# Side-chain replacements in a minibinder for ribosomal protein uL23

A tyrosine on a loop near the C-terminus marks this site on the target, large ribosomal subunit protein uL23. An 83-residue helical minibinder faces it.

Target sequence: MAHITDVLKKPVFTEKSMTLQAEENKYTFDVDVNANKIEIKQAVEAMFDVKVESVNVMNIKPKTKRVGRYEGKTNRRRKAIVKLAEGSTINYFGEE

Starting binder: PLSLEEKLEILTQEVGILLGLSEREKEEVRESVREGDPKMLMYLMERAERMGMSKPNTILVWIIITKLNQVMVAMAKEREANQ

In silico complex, binder last:
Amino acid sequence: MAHITDVLKKPVFTEKSMTLQAEENKYTFDVDVNANKIEIKQAVEAMFDVKVESVNVMNIKPKTKRVGRYEGKTNRRRKAIVKLAEGSTINYFGEE
Amino acid sequence: PLSLEEKLEILTQEVGILLGLSEREKEEVRESVREGDPKMLMYLMERAERMGMSKPNTILVWIIITKLNQVMVAMAKEREANQ
Repeated sequence: MAHITDVLKKPVFTEKSMTLQAEENKYTFDVDVNANKIEIKQAVEAMFDVKVESVNVMNIKPKTKRVGRYEGKTNRRRKAIVKLAEGSTINYFGEE
Repeated sequence: PLSLEEKLEILTQEVGILLGLSEREKEEVRESVREGDPKMLMYLMERAERMGMSKPNTILVWIIITKLNQVMVAMAKEREANQ
């Protein structure tokens, strides 16, 4: 199983994603291009001690860029929008 | 339970440790959150990337920013209810 840092690359932080996060319990991430829904769900549940209701993944169309070596990985991105189960929220202060 | 201001103080202190924020910078974060302006929170994420933080530490910063965003929205709702 991949570690959380191998699956979740970085959060997507825009005004829209921050609003979705606060109002709809939806969290948006750039994820590993090979990550599947199960790996993403497990990473989020482990990190936040929550239950995930659904994971939507989407592949971001690559921009044409040609740099030597292992170019392929920088061309393709995968994004996930993760919805937490009803009543499940990220608690930082030990809320029950 | 902690008040919104107590949560703001704790979260700002913790992210300040991770990012090496000055006292002025921490006050700017608190003011931005109280005003409902997301720009300072977005700046914190950029700062973590510029510092060359490890991915695990960047994720910790992200968790704290996520909670600060929740505090910011709750404070905005509290202000509306009090008007």

All structures and binding effects here are computed, not measured. Each step makes one replacement in the parent sequence, the best binder so far.

## Step 1: Asn69→Glu

Binder Asn69, on helix 4, hydrogen-bonds to target Gln21 and the Met18 backbone. Where does the glutamate variant stand against the parent sequence?

Result: Far behind in predicted binding, so Asn69 stays. No reliable pose emerges, but a negative charge may be poorly tolerated here.

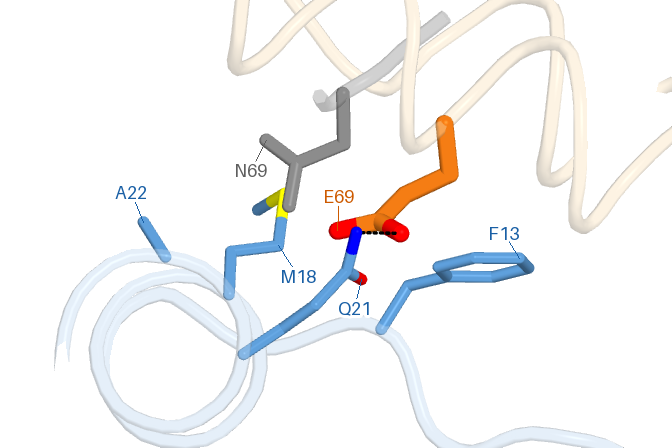
Asn69→Glu, with the old side chain gray, the new one orange, and target Phe13, Met18, Gln21 and Ala22 blue. Only one of the repeated predictions is pictured each time, with dashes for its possible hydrogen bonds; the description keeps to bonds found in a majority of the models.

## Step 2: Gln70→Tyr

Binder Gln70, on helix 4, hydrogen-bonds to target Tyr27. Should tyrosine be avoided?

Result: Not necessarily; it is predicted neutral, and Gln70 stays. The ring keeps the bond and rests against Tyr27, perhaps offsetting contacts lost elsewhere.

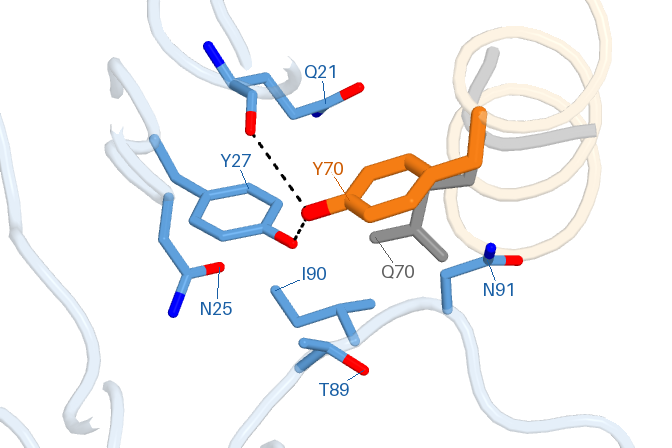
Gln70→Tyr near target Gln21, Tyr27 and Ile90.

## Step 3: Ile59→Phe

Binder Ile59, on helix 4, touches only target Met47. Does phenylalanine leave binding unchanged?

Result: No, predicted binding rises sharply, and Phe59 joins the parent sequence. The ring reaches target Lys9, Lys10, Pro11, Phe29 and Phe48 as well as Met47. It probably fills a largely hydrophobic pocket that isoleucine leaves partly empty.

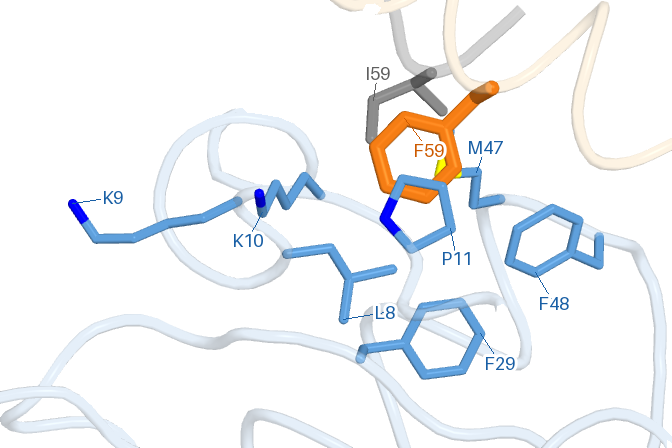
Ile59→Phe among target Lys9, Lys10, Pro11, Phe29, Met47 and Phe48.

## Step 4: Ile63→Val

Binder Ile63, on helix 4, lies against target Phe48, Ile90 and Tyr92. Is valine a gain-of-binding replacement?

Result: No, modelled binding is similar, and Ile63 stays. Valine reaches the same three residues, so the extra carbon seems dispensable.

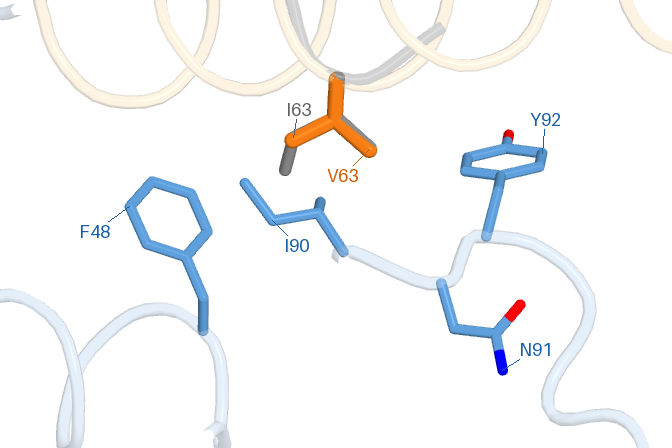
Ile63→Val beside target Phe48, Ile90 and Tyr92.

## Step 5: Ile65→Leu

Binder Ile65, on helix 4, touches target Phe13. Is the leucine variant predicted to be the better binder?

Result: Yes, predicted better, and Leu65 is carried forward. It still touches Phe13, while binder Met42 shifts from Phe13 to target Thr14 and binder Met45 reaches target Pro11. Leucine's different branching and greater helix propensity may help this region settle.

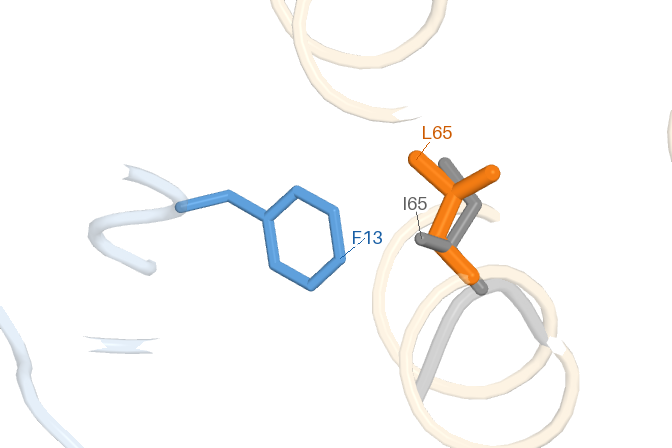
Ile65→Leu beside target Phe13.

## Step 6: Leu41→Phe

Binder Leu41, on helix 3, rests on target Met18. Where does phenylalanine place the design?

Result: Behind the parent sequence in predicted binding, so Leu41 stays. The ring touches target Phe13 and Met18, but binder Met42 and Met45 lose target Met18 and Pro11, respectively. Its bulk may displace these neighbours.

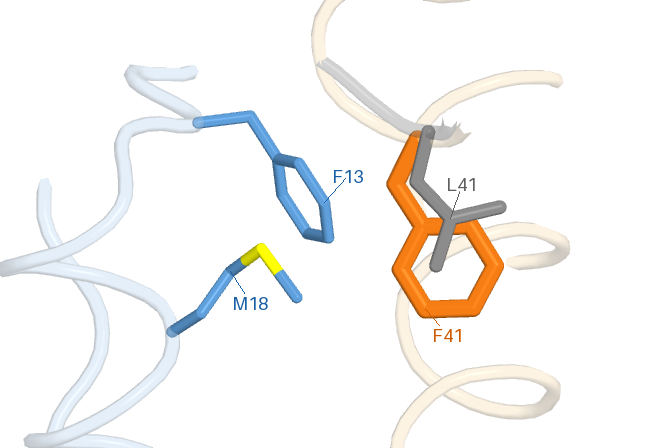
Leu41→Phe beside target Phe13 and Met18.

## Step 7: Lys67→Thr

Binder Lys67, on helix 4, touches target Asn91 and Tyr92 and hydrogen-bonds to the Ile90 backbone. Should threonine be avoided?

Result: No, it boosts predicted binding and is kept. Thr67 bonds to the target's Tyr92 backbone and touches Tyr92 and Phe93. Binder Gln70 takes over the Ile90 bond, and the backbone of binder Thr66 bonds to target Gln21. A short hydroxyl side chain apparently suits this target loop.

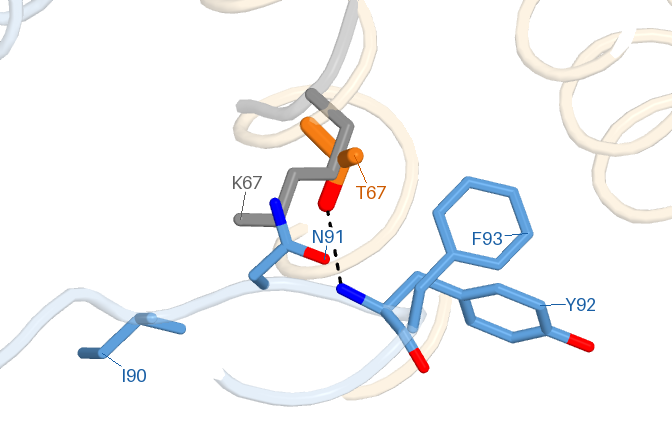
Lys67→Thr along target Ile90, Asn91, Tyr92 and Phe93.

## Step 8: Phe59→Met

Binder Phe59 occupies the pocket around target Pro11, Phe29, Met47 and Phe48. Does methionine leave binding unchanged?

Result: No, computed binding goes down, and Phe59 stays. Methionine reaches only Pro11 and Met47, suggesting that a slender hydrophobic chain cannot match the broad ring.

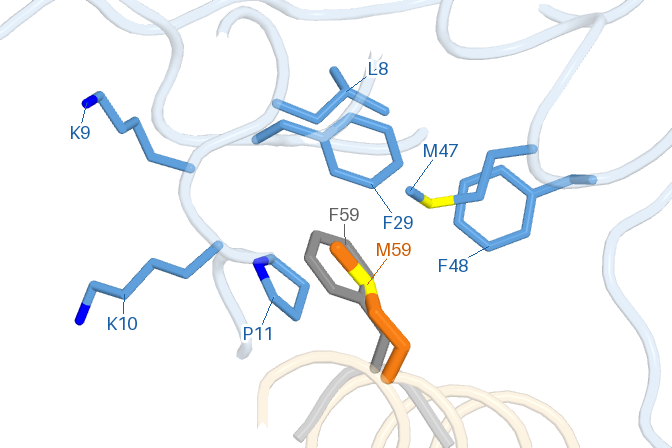
Phe59→Met among target Pro11, Phe29, Met47 and Phe48.

## Step 9: Thr67→Ser

Binder Thr67 touches target Tyr92 and Phe93 and bonds to the Tyr92 backbone. Does serine count as a gain of binding?

Result: No, it is predicted neutral, and Thr67 stays. Serine loses the packing but keeps the hydrogen bond, which is probably the more important feature.

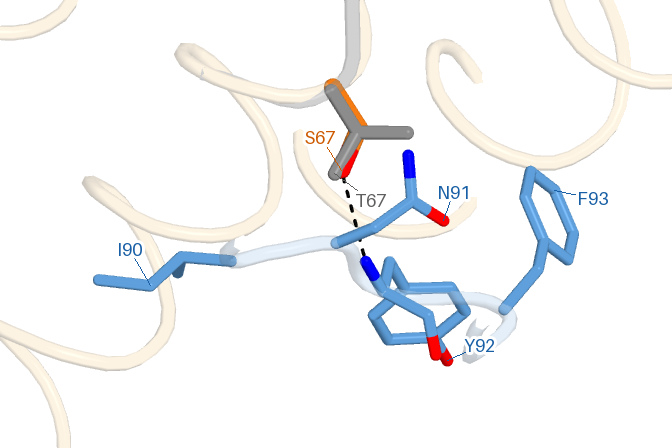
Thr67→Ser beside target Tyr92 and Phe93.

## Step 10: Thr66→Leu

Binder Thr66, on helix 4, touches target Gln21 and Tyr27, its backbone bonding to Gln21. Is leucine expected to bind better?

Result: No, it is predicted comparable, and Thr66 stays. Leucine adds target Phe13 and Ile90, but losses elsewhere, including binder Gln70's bond to Ile90, may cancel the benefit.

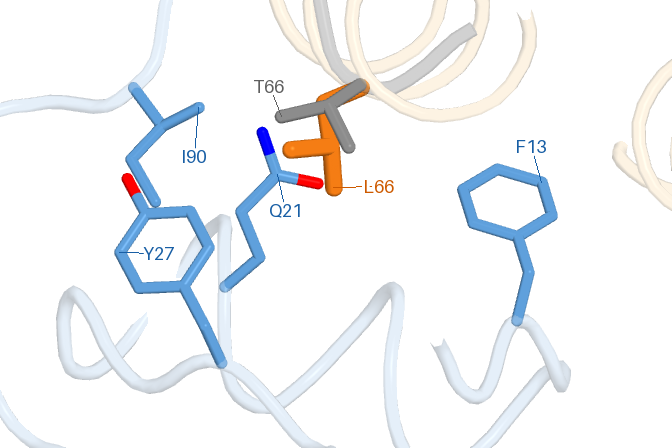
Thr66→Leu among target Phe13, Gln21, Tyr27 and Ile90.

## Step 11: Asn69→Phe

Binder Asn69 touches and hydrogen-bonds to target Met18 and Gln21. Where does the phenylalanine variant stand?

Result: Level with the parent sequence in predicted binding, so Asn69 stays. The ring lies against target Met18 and Ala22, apparently trading hydrogen bonds for nonpolar contact.

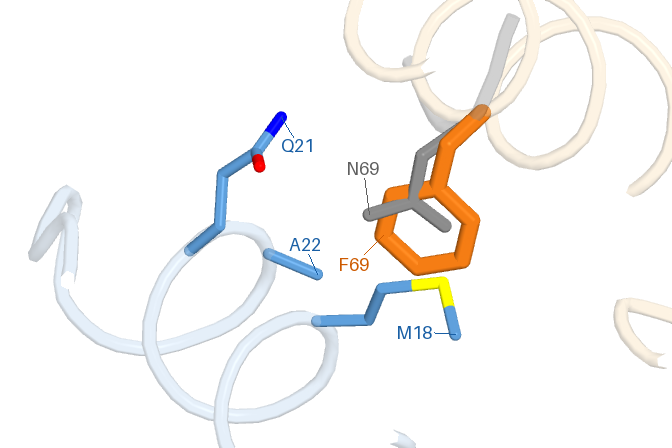
Asn69→Phe beside target Met18, Gln21 and Ala22.

## Step 12: Phe59→Lys

Binder Phe59 spans the target pocket from Lys9 and Pro11 across to Met47 and Phe48. Should lysine be avoided?

Result: Yes, predicted binding drops steeply, and Phe59 stays. Lysine touches only Met47, bonding to its backbone. Its charge probably suits neither the hydrophobic pocket nor the target lysines beside it.

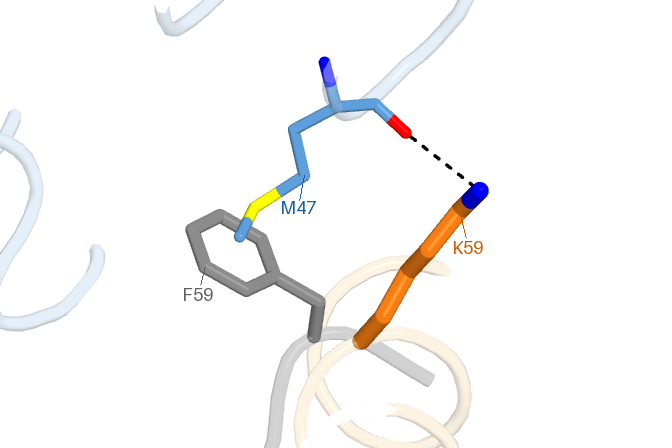
Phe59→Lys near target Met47, with the old binder laid onto the new pose.

## Step 13: Glu14→Leu

Binder Glu14, on helix 1, touches and hydrogen-bonds to target Tyr92. Does leucine leave binding unchanged?

Result: Yes, it is essentially unchanged in the prediction, and Glu14 stays. Leucine keeps the contact without the bond, which therefore seems optional.

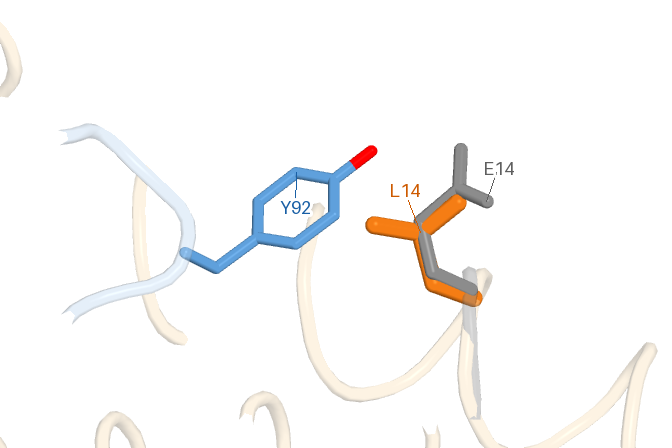
Glu14→Leu beside target Tyr92.

## Step 14: Ile64→Val

Binder Ile64, on helix 4, also meets target Tyr92. Is valine a gain-of-binding replacement?

Result: No, computed binding is similar, and Ile64 stays. Valine still reaches Tyr92, which may suffice even though binder Leu60 no longer does.

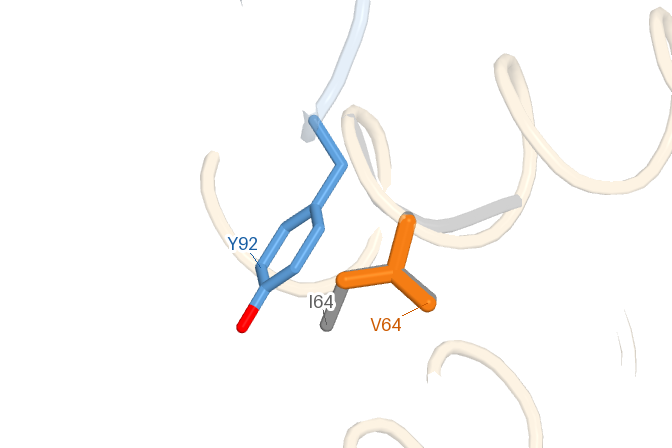
Ile64→Val beside target Tyr92.

## Step 15: Ile10→Trp

Binder Ile10, on helix 1, rests against target Phe93. Is the tryptophan variant predicted to bind better?

Result: No, predicted comparable, and Ile10 stays. Tryptophan also touches only Phe93, so its extra surface seems unused.

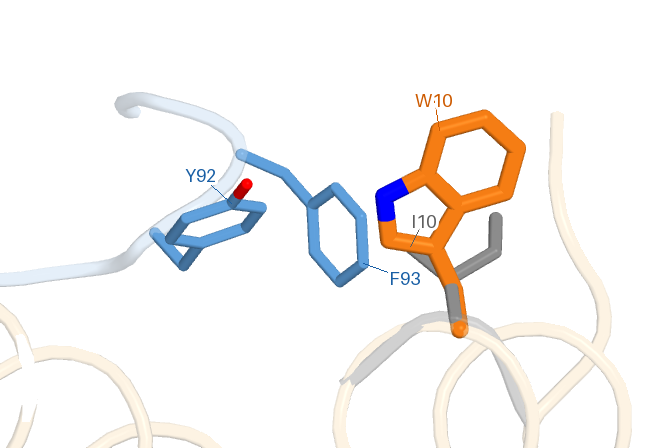
Ile10→Trp near target Tyr92 and Phe93.

## Step 16: Trp62→Phe

Binder Trp62, on helix 4, covers target Pro11, Phe13, Tyr27, Phe29, Phe48 and Ile90. Where does phenylalanine place the design?

Result: Level with the parent sequence in modelled binding, so Trp62 stays. The smaller ring gives up Tyr27 and Ile90 but apparently covers enough of this hydrophobic patch.

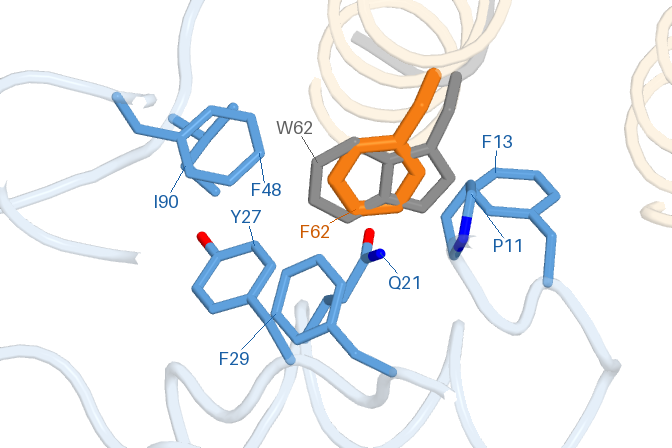
Trp62→Phe among target Pro11, Phe13, Tyr27, Phe29, Phe48 and Ile90.

## Step 17: Asn69→Leu

Binder Asn69 hydrogen-bonds to target Gln21 and the Met18 backbone. Should leucine be avoided?

Result: Not necessarily; it is predicted neutral, and Asn69 stays. Leucine touches both residues without bonding, suggesting that glutamate's penalty here comes from charge rather than lost hydrogen bonds.

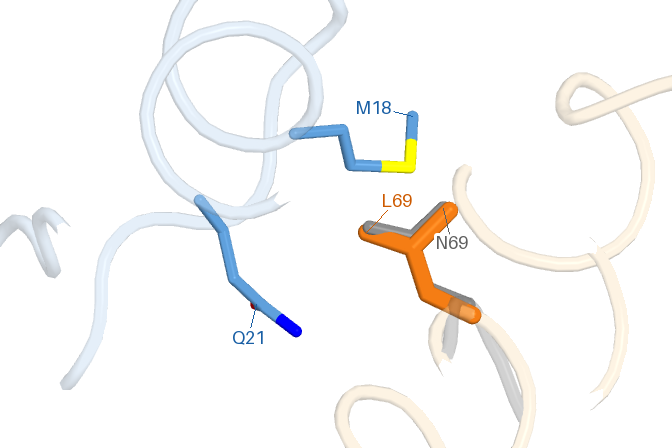
Asn69→Leu beside target Met18 and Gln21.

## The final design

The best design combines Ile59→Phe, Ile65→Leu and Lys67→Thr. It is predicted to bind far better than the start, through a confidently modelled interface.

Final binder: PLSLEEKLEILTQEVGILLGLSEREKEEVRESVREGDPKMLMYLMERAERMGMSKPNTFLVWIILTTLNQVMVAMAKEREANQ

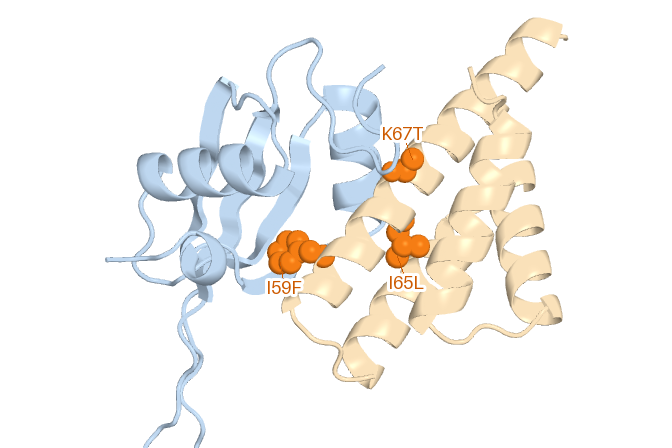
The final complex, target pale blue and binder pale orange, with Ile59→Phe, Ile65→Leu and Lys67→Thr as orange spheres.

## What this target wants from a binder

Binder helix 4 carries most of the interface, with helix 1 meeting target Tyr92 and Phe93, and helix 3 meeting target Phe13 and Met18. Above all, the predictions favor phenylalanine at binder position 59, in the pocket around target Pro11, Phe29, Met47 and Phe48. They also favor leucine at 65, against target Phe13, and threonine or serine at 67, bonded to the target's Tyr92 backbone.

Tryptophan or phenylalanine serves at binder position 62, isoleucine or valine at 63 and 64, and asparagine, leucine or phenylalanine at 69. The replacements tried at 10, 14, 66 and 70 make little predicted difference. The predictions argue against glutamate at 69, phenylalanine at 41, and giving up the ring at 59, especially for lysine.